# Designing a minibinder for a glutathione S-transferase family protein

The target is a glutathione S-transferase family protein from Pseudomonadota. Its site spans helices and loops, mixing nonpolar and charged side chains.

Target: MILIGQFDSPFVRRVAVTLNHYHMPFTRNPLSIFRNAAEVQKINPLLRVPALILETGETLIDSHAIIDHLDEMAGPARALTPRHGPERRHVLQAVYLAAGMAEKVVQLFFERYNHPDKMLAKEWEKRLLSQITASLERLEHDCGTPWFFDNKLSQADVTAACMLMHMKLRVPECFPATKYPKLHAMALHCETLDAFANARPGADETVPSAKS

Starting binder, 71 residues: SEEELKEMEKEIEKEIEEDPEFAKKLFEIISGGESGPYMPNVDDIPPEYRDAYRKLVKFPKLIVKLAKMMA

This is the structural model for those sequences.
Amino acid sequence: MILIGQFDSPFVRRVAVTLNHYHMPFTRNPLSIFRNAAEVQKINPLLRVPALILETGETLIDSHAIIDHLDEMAGPARALTPRHGPERRHVLQAVYLAAGMAEKVVQLFFERYNHPDKMLAKEWEKRLLSQITASLERLEHDCGTPWFFDNKLSQADVTAACMLMHMKLRVPECFPATKYPKLHAMALHCETLDAFANARPGADETVPSAKS
Amino acid sequence: SEEELKEMEKEIEKEIEEDPEFAKKLFEIISGGESGPYMPNVDDIPPEYRDAYRKLVKFPKLIVKLAKMMA
């Protein structure tokens, strides 16, 4: 299988971590939606990463659809997302909230670089910050220890940890450890796992471009 | 081993309880305190805090405890 995208994207990284956790071998093609837009658009018409090219040559787009396929390949005993019932709904609610929050973080990051002084941009930034803050408060309230759902590692941990570490990289002021201690502890604990260690962005993928 | 992990947990818990300045600096390292980089390599951590960092990241409830001490 071929994974399209760079690991500074938390949406790409959550797929890579999940592949590593399932011991499913893959090749990286670290295309950028900015530098490699034409190549990415041939793979995904939405000009987004991740994409996963299967052994059959079939291409999957959207990190949630990719994860669902990987869970099917892994089977219900190994899958990080429960197959059915309330446990499935609870994991998916945490996953979708964390992923939706990360979309707001990406939007906030671009607003700060592209629209520094427009009043409309200021009001949009306030809305993004309120959405991020409310999402963090709910996630912190629901998060257990050591894992999001206490003693059971799930896709809630993999996804939330990737999204939170991306937030810590791009907008760390939104994520103070004194306010969100359980989320910080869970995310740092995830980073000790081999699945995460083998999916860290390279130095060339994490360099901030704000001053360049 | 399980015994090594229990001793490690007790050791780091005692250090953060008994030395507030050490605990404060260790908290700044794990929270990204000065600029919030992505999770640092151990080699980027001041040498006197490296051992404590390696221990602490293994025990999420001690990270929560440390964060509450700093609140």

Every structure and outcome here is a computational prediction, not a laboratory measurement. Each trial mutates the template, the best design so far, and only an improvement replaces it. Mutations are always in the binder, and residues numbered above 71 always belong to the target.

## Trial 1

Does binding survive Gly32→Ser intact?

Prediction: Yes, essentially intact. This loop glycine only grazes the target's Lys168, and serine makes no lasting contact. Although binder Pro37 and Tyr38 gain some packing, the template keeps glycine.

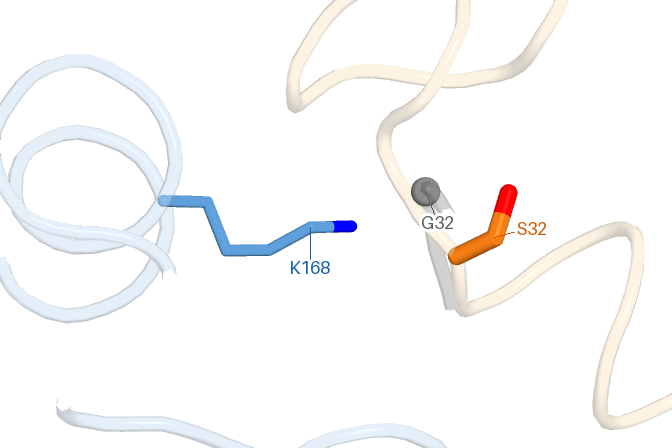
Gly32→Ser near Lys168, with the old residue grey, the new one orange and the target blue. In every panel, a dashed line is a polar contact in that particular model; a bond that most other predictions lack is treated as absent in the text.

## Trial 2

How is the thermodynamic favourability of binding affected by Met39→Trp?

Prediction: It goes up. The loop methionine packs against the target's Glu191, whereas tryptophan also reaches Arg13, Met165 and Pro201, taking over the last two from binder Tyr38. Its broad ring probably buries more surface. Trp39 joins the template.

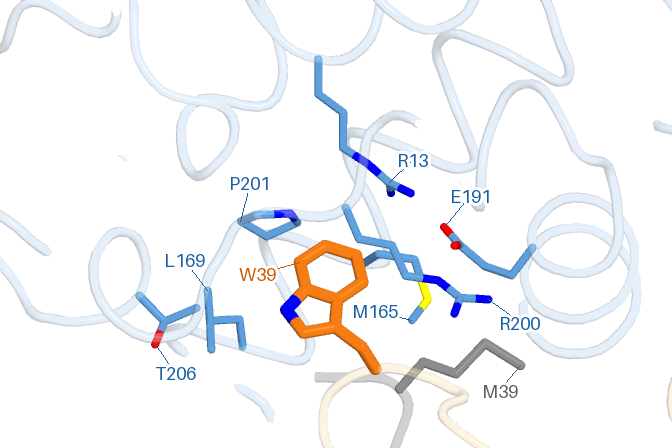
Met39→Trp among target residues including Arg13, Met165, Glu191 and Pro201.

## Trial 3

Does Ile30→Trp render the binder less effective at binding the target?

Prediction: Yes, less effective. In helix 2, Ile30 rests against the target's Leu188 and hydrogen-bonds to Lys168 through its own backbone. Tryptophan adds Ala177 and His184 but loses that bond. Binder Ser31 and Gly36 bond to Lys168 instead, while Val57 loses its hold on His189 and Thr192, suggesting that the bulky ring shifts the binder.

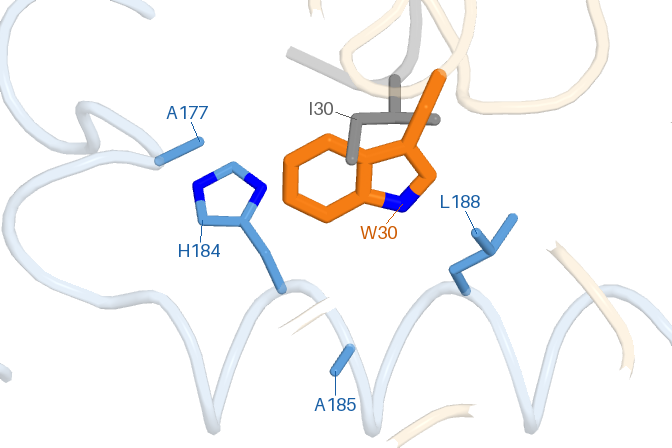
Ile30→Trp beside target Ala177, His184, Ala185 and Leu188.

## Trial 4

In which direction does affinity move with Glu34→Ser?

Prediction: Upward. Neither residue steadily touches the target from this loop position, and binder Val64 loses contact with Pro181, so the contacts do not explain the gain. Ser34 is carried forward.

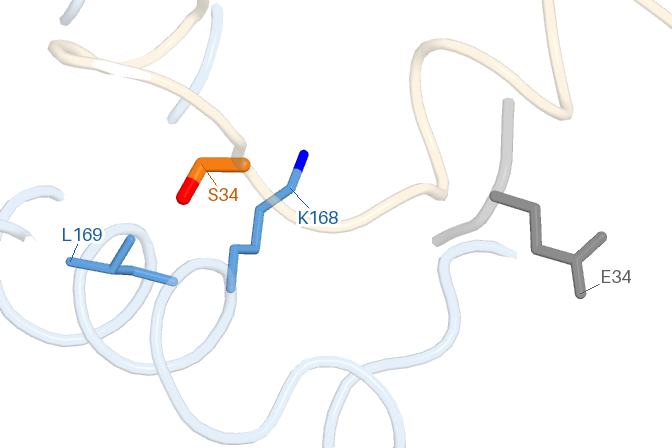
Glu34→Ser near target Lys168 and Leu169, with the old binder overlaid on the new pose.

## Trial 5

Does binding survive Phe27→Tyr intact?

Prediction: Yes, it is about the same. Phe27 in helix 2 lies against the target's Ala177 and Thr178; tyrosine keeps only Thr178. The backbone bond of binder Ile30 moves from Lys168 to His184, and Ala67 leaves Pro181. The hydroxyl seems tolerated without benefit, so Phe27 stays.

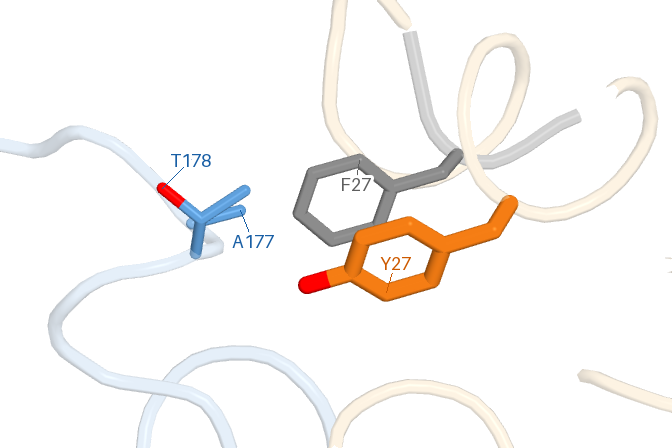
Phe27→Tyr beside target Ala177 and Thr178.

## Trial 6

How does Pro60→Tyr affect the favourability of binding?

Prediction: It goes down sharply. Pro60, early in helix 4, nestles against the target's Pro146, Ala185 and His189. With tyrosine, the binder cannot be placed reliably, perhaps because the large ring does not fit there.

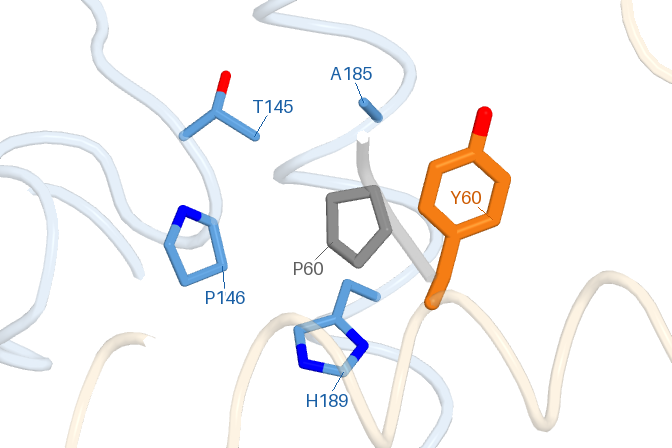
Pro60→Tyr overlaid on the earlier pose, near target Pro146, Ala185 and His189.

## Trial 7

Does Ile30→His make the binder less effective?

Prediction: Yes, far less effective. Histidine gives up the backbone bond to the target's Lys168 and only brushes Leu188, which binder Ile63 also loses. A polar ring is probably a poor substitute for isoleucine against this leucine.

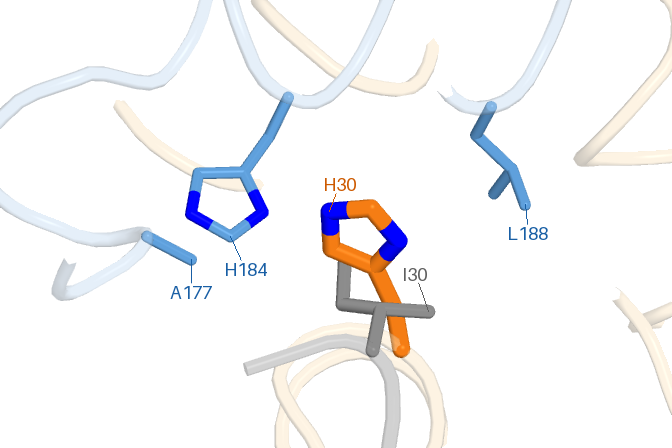
Ile30→His beside target Ala177, His184 and Leu188.

## Trial 8

Which way does affinity move with Ile30→Trp, Ser34→Phe and Pro40→Gln together?

Prediction: Steeply downward. Trp30 keeps isoleucine's contacts and adds the target's Ala177 and His184. In the loop, Phe34 newly meets Met165 and Lys168, while position 40 stays unengaged. These added contacts do not explain the loss. Trp30 is unfavourable alone in trial 3, but its share here is unknown.

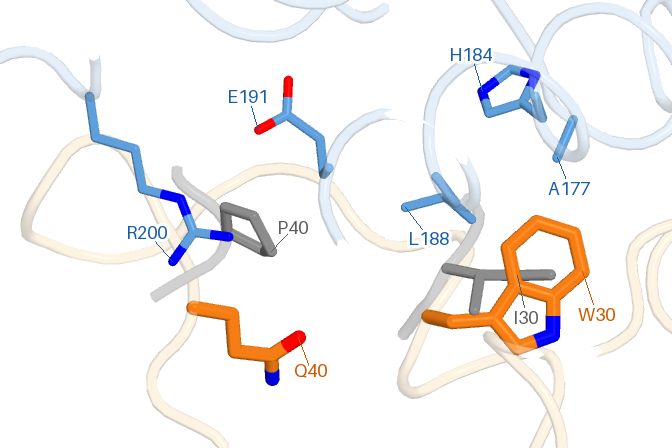
Ile30→Trp and Pro40→Gln with target Ala177, His184, Leu188, Glu191 and Arg200.

## Trial 9

Does binding survive Pro60→Gln intact?

Prediction: No, it weakens greatly. Proline's packing against the target's Pro146, Ala185 and His189 gives way to an uncertain pose. A flexible, polar side chain apparently cannot replace the compact ring.

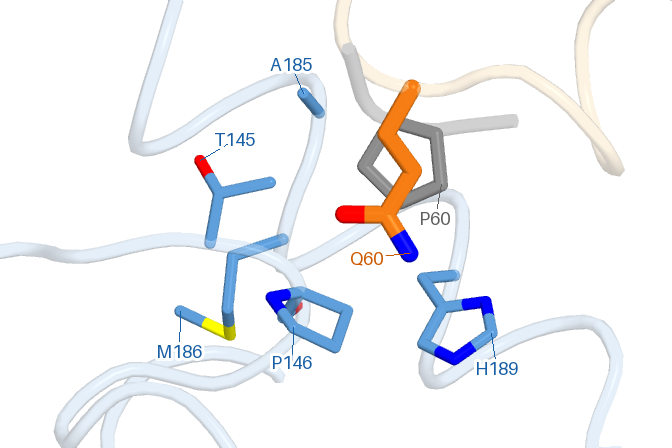
Pro60→Gln near target Pro146, Ala185 and His189.

## Trial 10

How is the favourability of binding affected by Ser34→Thr, Tyr53→Gln and Pro60→Ile?

Prediction: It falls a long way, and no dependable pose emerges. In the template, Ser34 has no steady partner, Tyr53 in helix 3 skims the target's Leu188, and Pro60 is well packed. Losing proline is a plausible cause, but this trial does not isolate it.

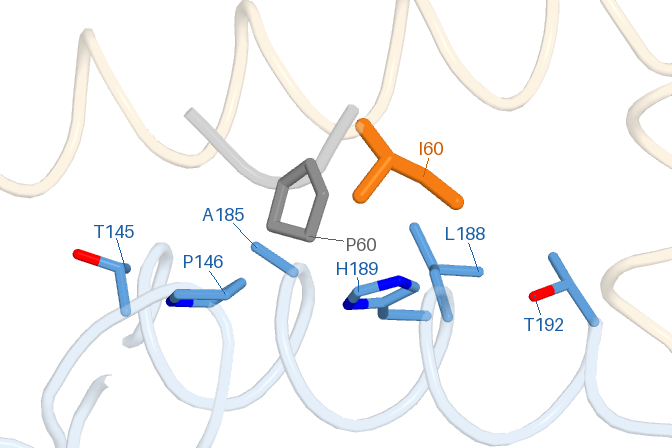
Pro60→Ile near target Pro146, Ala185, Leu188 and His189.

## Trial 11

Does Phe27→His render the binder less effective?

Prediction: Yes, less effective. Histidine scarcely reaches the target's Ala177 and Thr178, which phenylalanine covers. Since tyrosine is tolerated, this target loop seems to prefer a larger, less polar ring than histidine's.

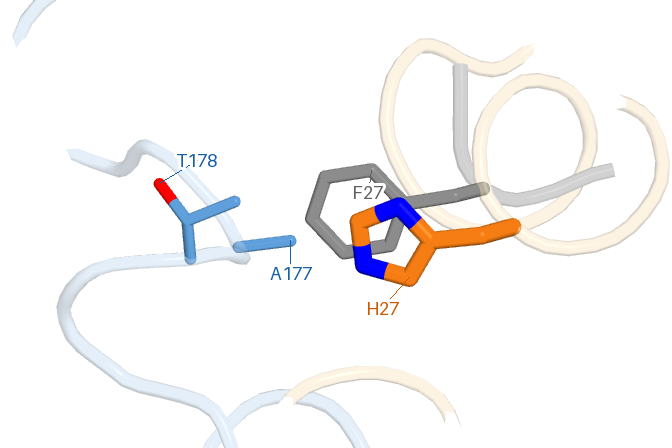
Phe27→His beside target Ala177 and Thr178.

## Trial 12

In which direction does affinity move with Ile63→Leu?

Prediction: Downward. Both side chains reach from helix 4 to the target's Ala185 and Leu188, and binder Val64 even regains Pro181. The contacts leave the loss unexplained, though isoleucine's branching may fit better.

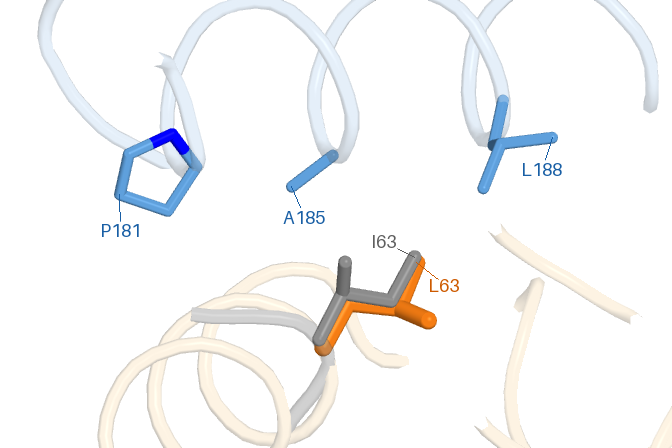
Ile63→Leu beside target Pro181, Ala185 and Leu188.

## Trial 13

Does binding survive Ala67→Gln intact?

Prediction: No, it weakens. Glutamine keeps this helix 4 position against the target's Pro181 and adds a hydrogen bond to His184. However, binder Phe27 loses Ala177, and Ile30's backbone bond switches from Lys168 to His184. The longer side chain may nudge the binder out of its best fit.

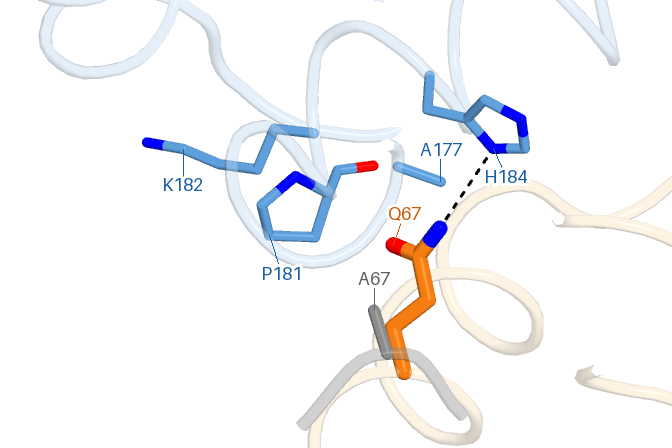
Ala67→Gln near target Ala177, Pro181, Lys182 and His184.

## Trial 14

How does Pro60→Asp affect the thermodynamic favourability of binding?

Prediction: It drops sharply, leaving the binder's placement uncertain. A charge may be costly where proline meets the target's nonpolar Pro146 and Ala185. Neutral replacements also fare badly, however, which points to the loss of proline itself.

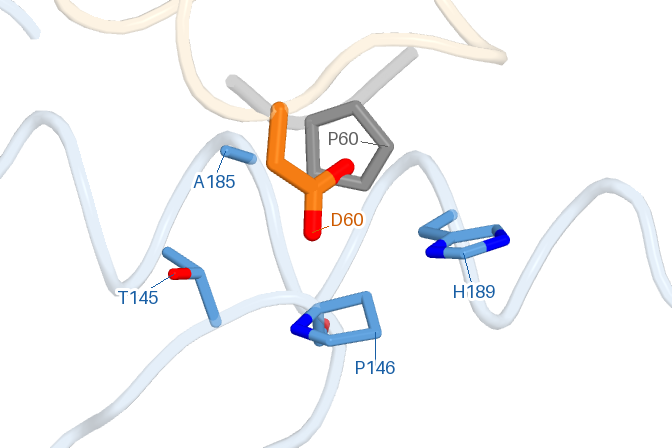
Pro60→Asp near target Thr145, Pro146, Ala185 and His189.

## Trial 15

Do Pro20→Lys, Pro37→Gln and Pro40→Leu make the binder less effective?

Prediction: No, far more effective. In the loop, Pro37 only grazes the target's Thr206, and Pro40 has no steady partner. Gln37 now hydrogen-bonds to the backbone of Lys168 and packs against Lys168 and Leu169, while Leu40 covers Pro201 and Thr206. Position 20 in helix 2 stays unengaged, and binder Val64 regains Pro181.

Removing the loop prolines may let the chain settle against the target, although no single mutation can be credited. All three join the template.

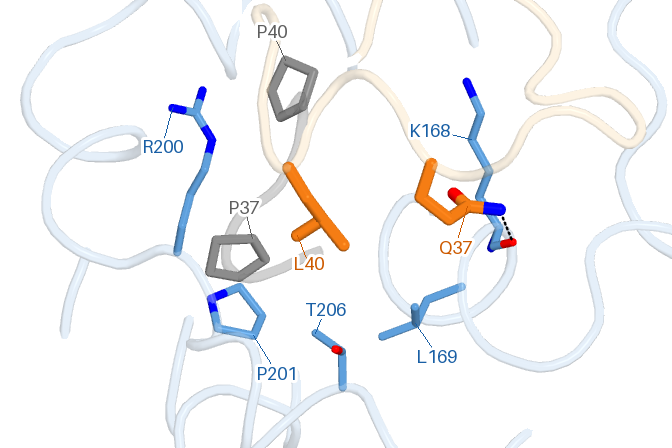
Pro37→Gln and Pro40→Leu near target Lys168, Leu169, Pro201 and Thr206, with the old binder overlaid on the new pose.

## Trial 16

Which way does affinity move with Ala67→Arg?

Prediction: Far downward. Alanine sits against the target's Pro181, whereas the arginine variant finds no convincing pose. Together with glutamine's result, this suggests room for only a small side chain.

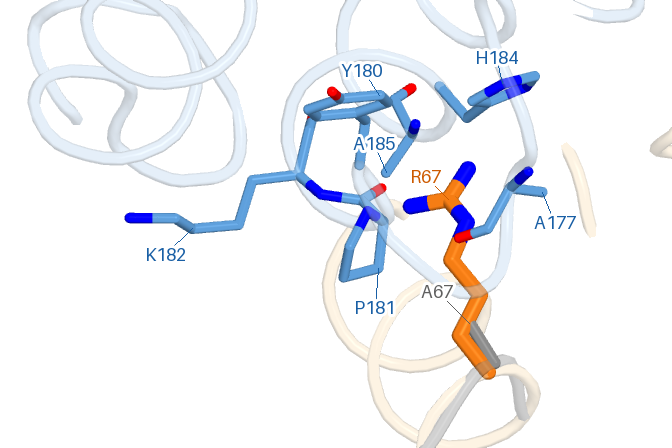
Ala67→Arg overlaid on the earlier pose, near target Pro181, Lys182 and His184.

## Trial 17

Does binding survive Pro60→His intact?

Prediction: No, it weakens greatly. Histidine keeps proline's partners and adds hydrogen bonds to the target backbone at Pro146 and Ala185. Elsewhere, binder Ser31 and Trp39 gain contacts, but Ile30 and Gln37 lose their bonds to Lys168, and Gln37 leaves Leu169. Accommodating histidine seems to disturb the wider interface.

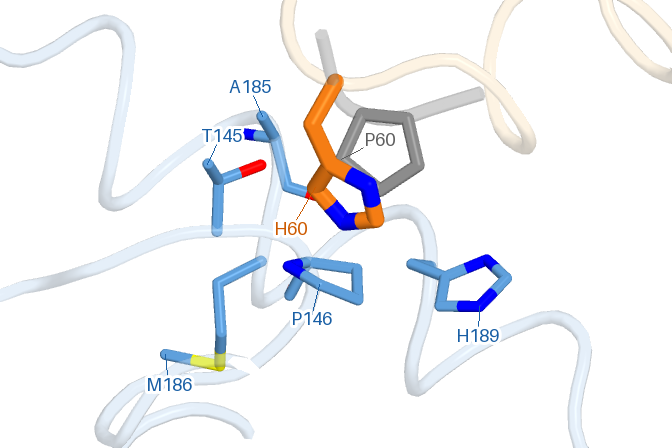
Pro60→His beside target Pro146, Ala185 and His189.

## Trial 18

How is the favourability of binding affected by Gln37→Lys?

Prediction: It is essentially unaffected. Lysine keeps the target's Leu169 but loses both the packing and the hydrogen bond at Lys168, while binder Trp39 picks up target Arg13. Glutamine's bond therefore seems dispensable, though the template retains Gln37.

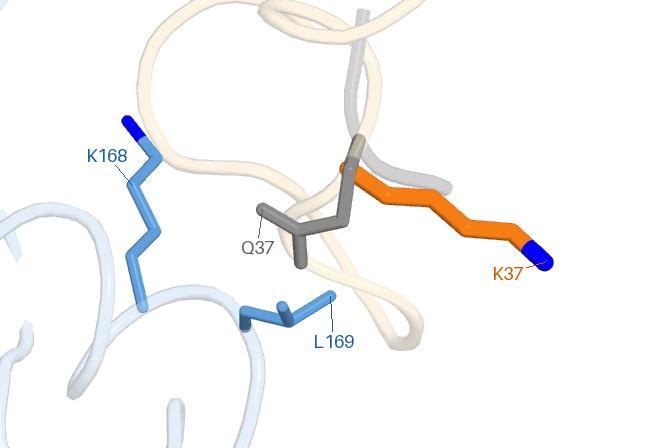
Gln37→Lys beside target Lys168 and Leu169.

## What this target wants

The best design, from trial 15, carries Pro20→Lys, Glu34→Ser, Pro37→Gln, Met39→Trp and Pro40→Leu. It is predicted to bind far better than the starting binder, with a confidently modelled interface.

Final binder: SEEELKEMEKEIEKEIEEDKEFAKKLFEIISGGSSGQYWLNVDDIPPEYRDAYRKLVKFPKLIVKLAKMMA

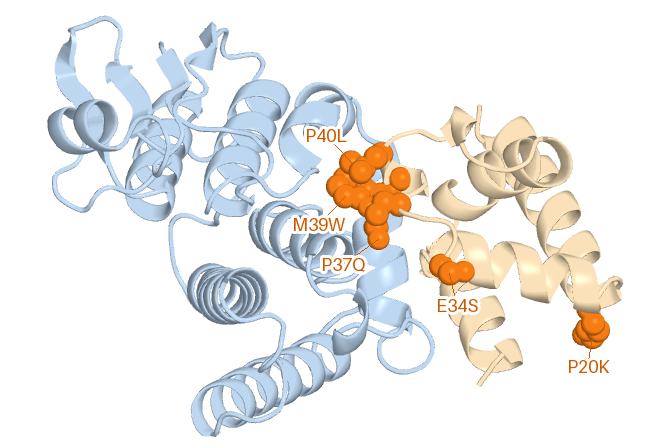
The final complex, with the target pale blue, the binder pale orange and the mutated side chains as orange spheres.

In the binder's helix 4, the predictions favour compact, nonpolar side chains: proline at 60 against the target's Pro146, Ala185 and His189, isoleucine at 63 against Ala185 and Leu188, and alanine at 67 against Pro181. Nearby binder residues Val57, Lys61 and Val64 also make contact but are untested. In helix 2, they favour isoleucine at 30 against Leu188, and phenylalanine or tyrosine at 27 against Thr178.

In the binder's loop, they favour tryptophan at 39 over the target's Met165, Glu191 and Pro201, and serine over glutamate at 34. Glutamine or lysine at 37, leucine at 40 and the non-contacting Lys20 are supported only as a group.

The predictions argue against replacing Pro60, lengthening Ala67, or placing leucine at 63, histidine at 27, or histidine or tryptophan at 30. They appear to reward a close overall fit more than extra contacts or hydrogen bonds.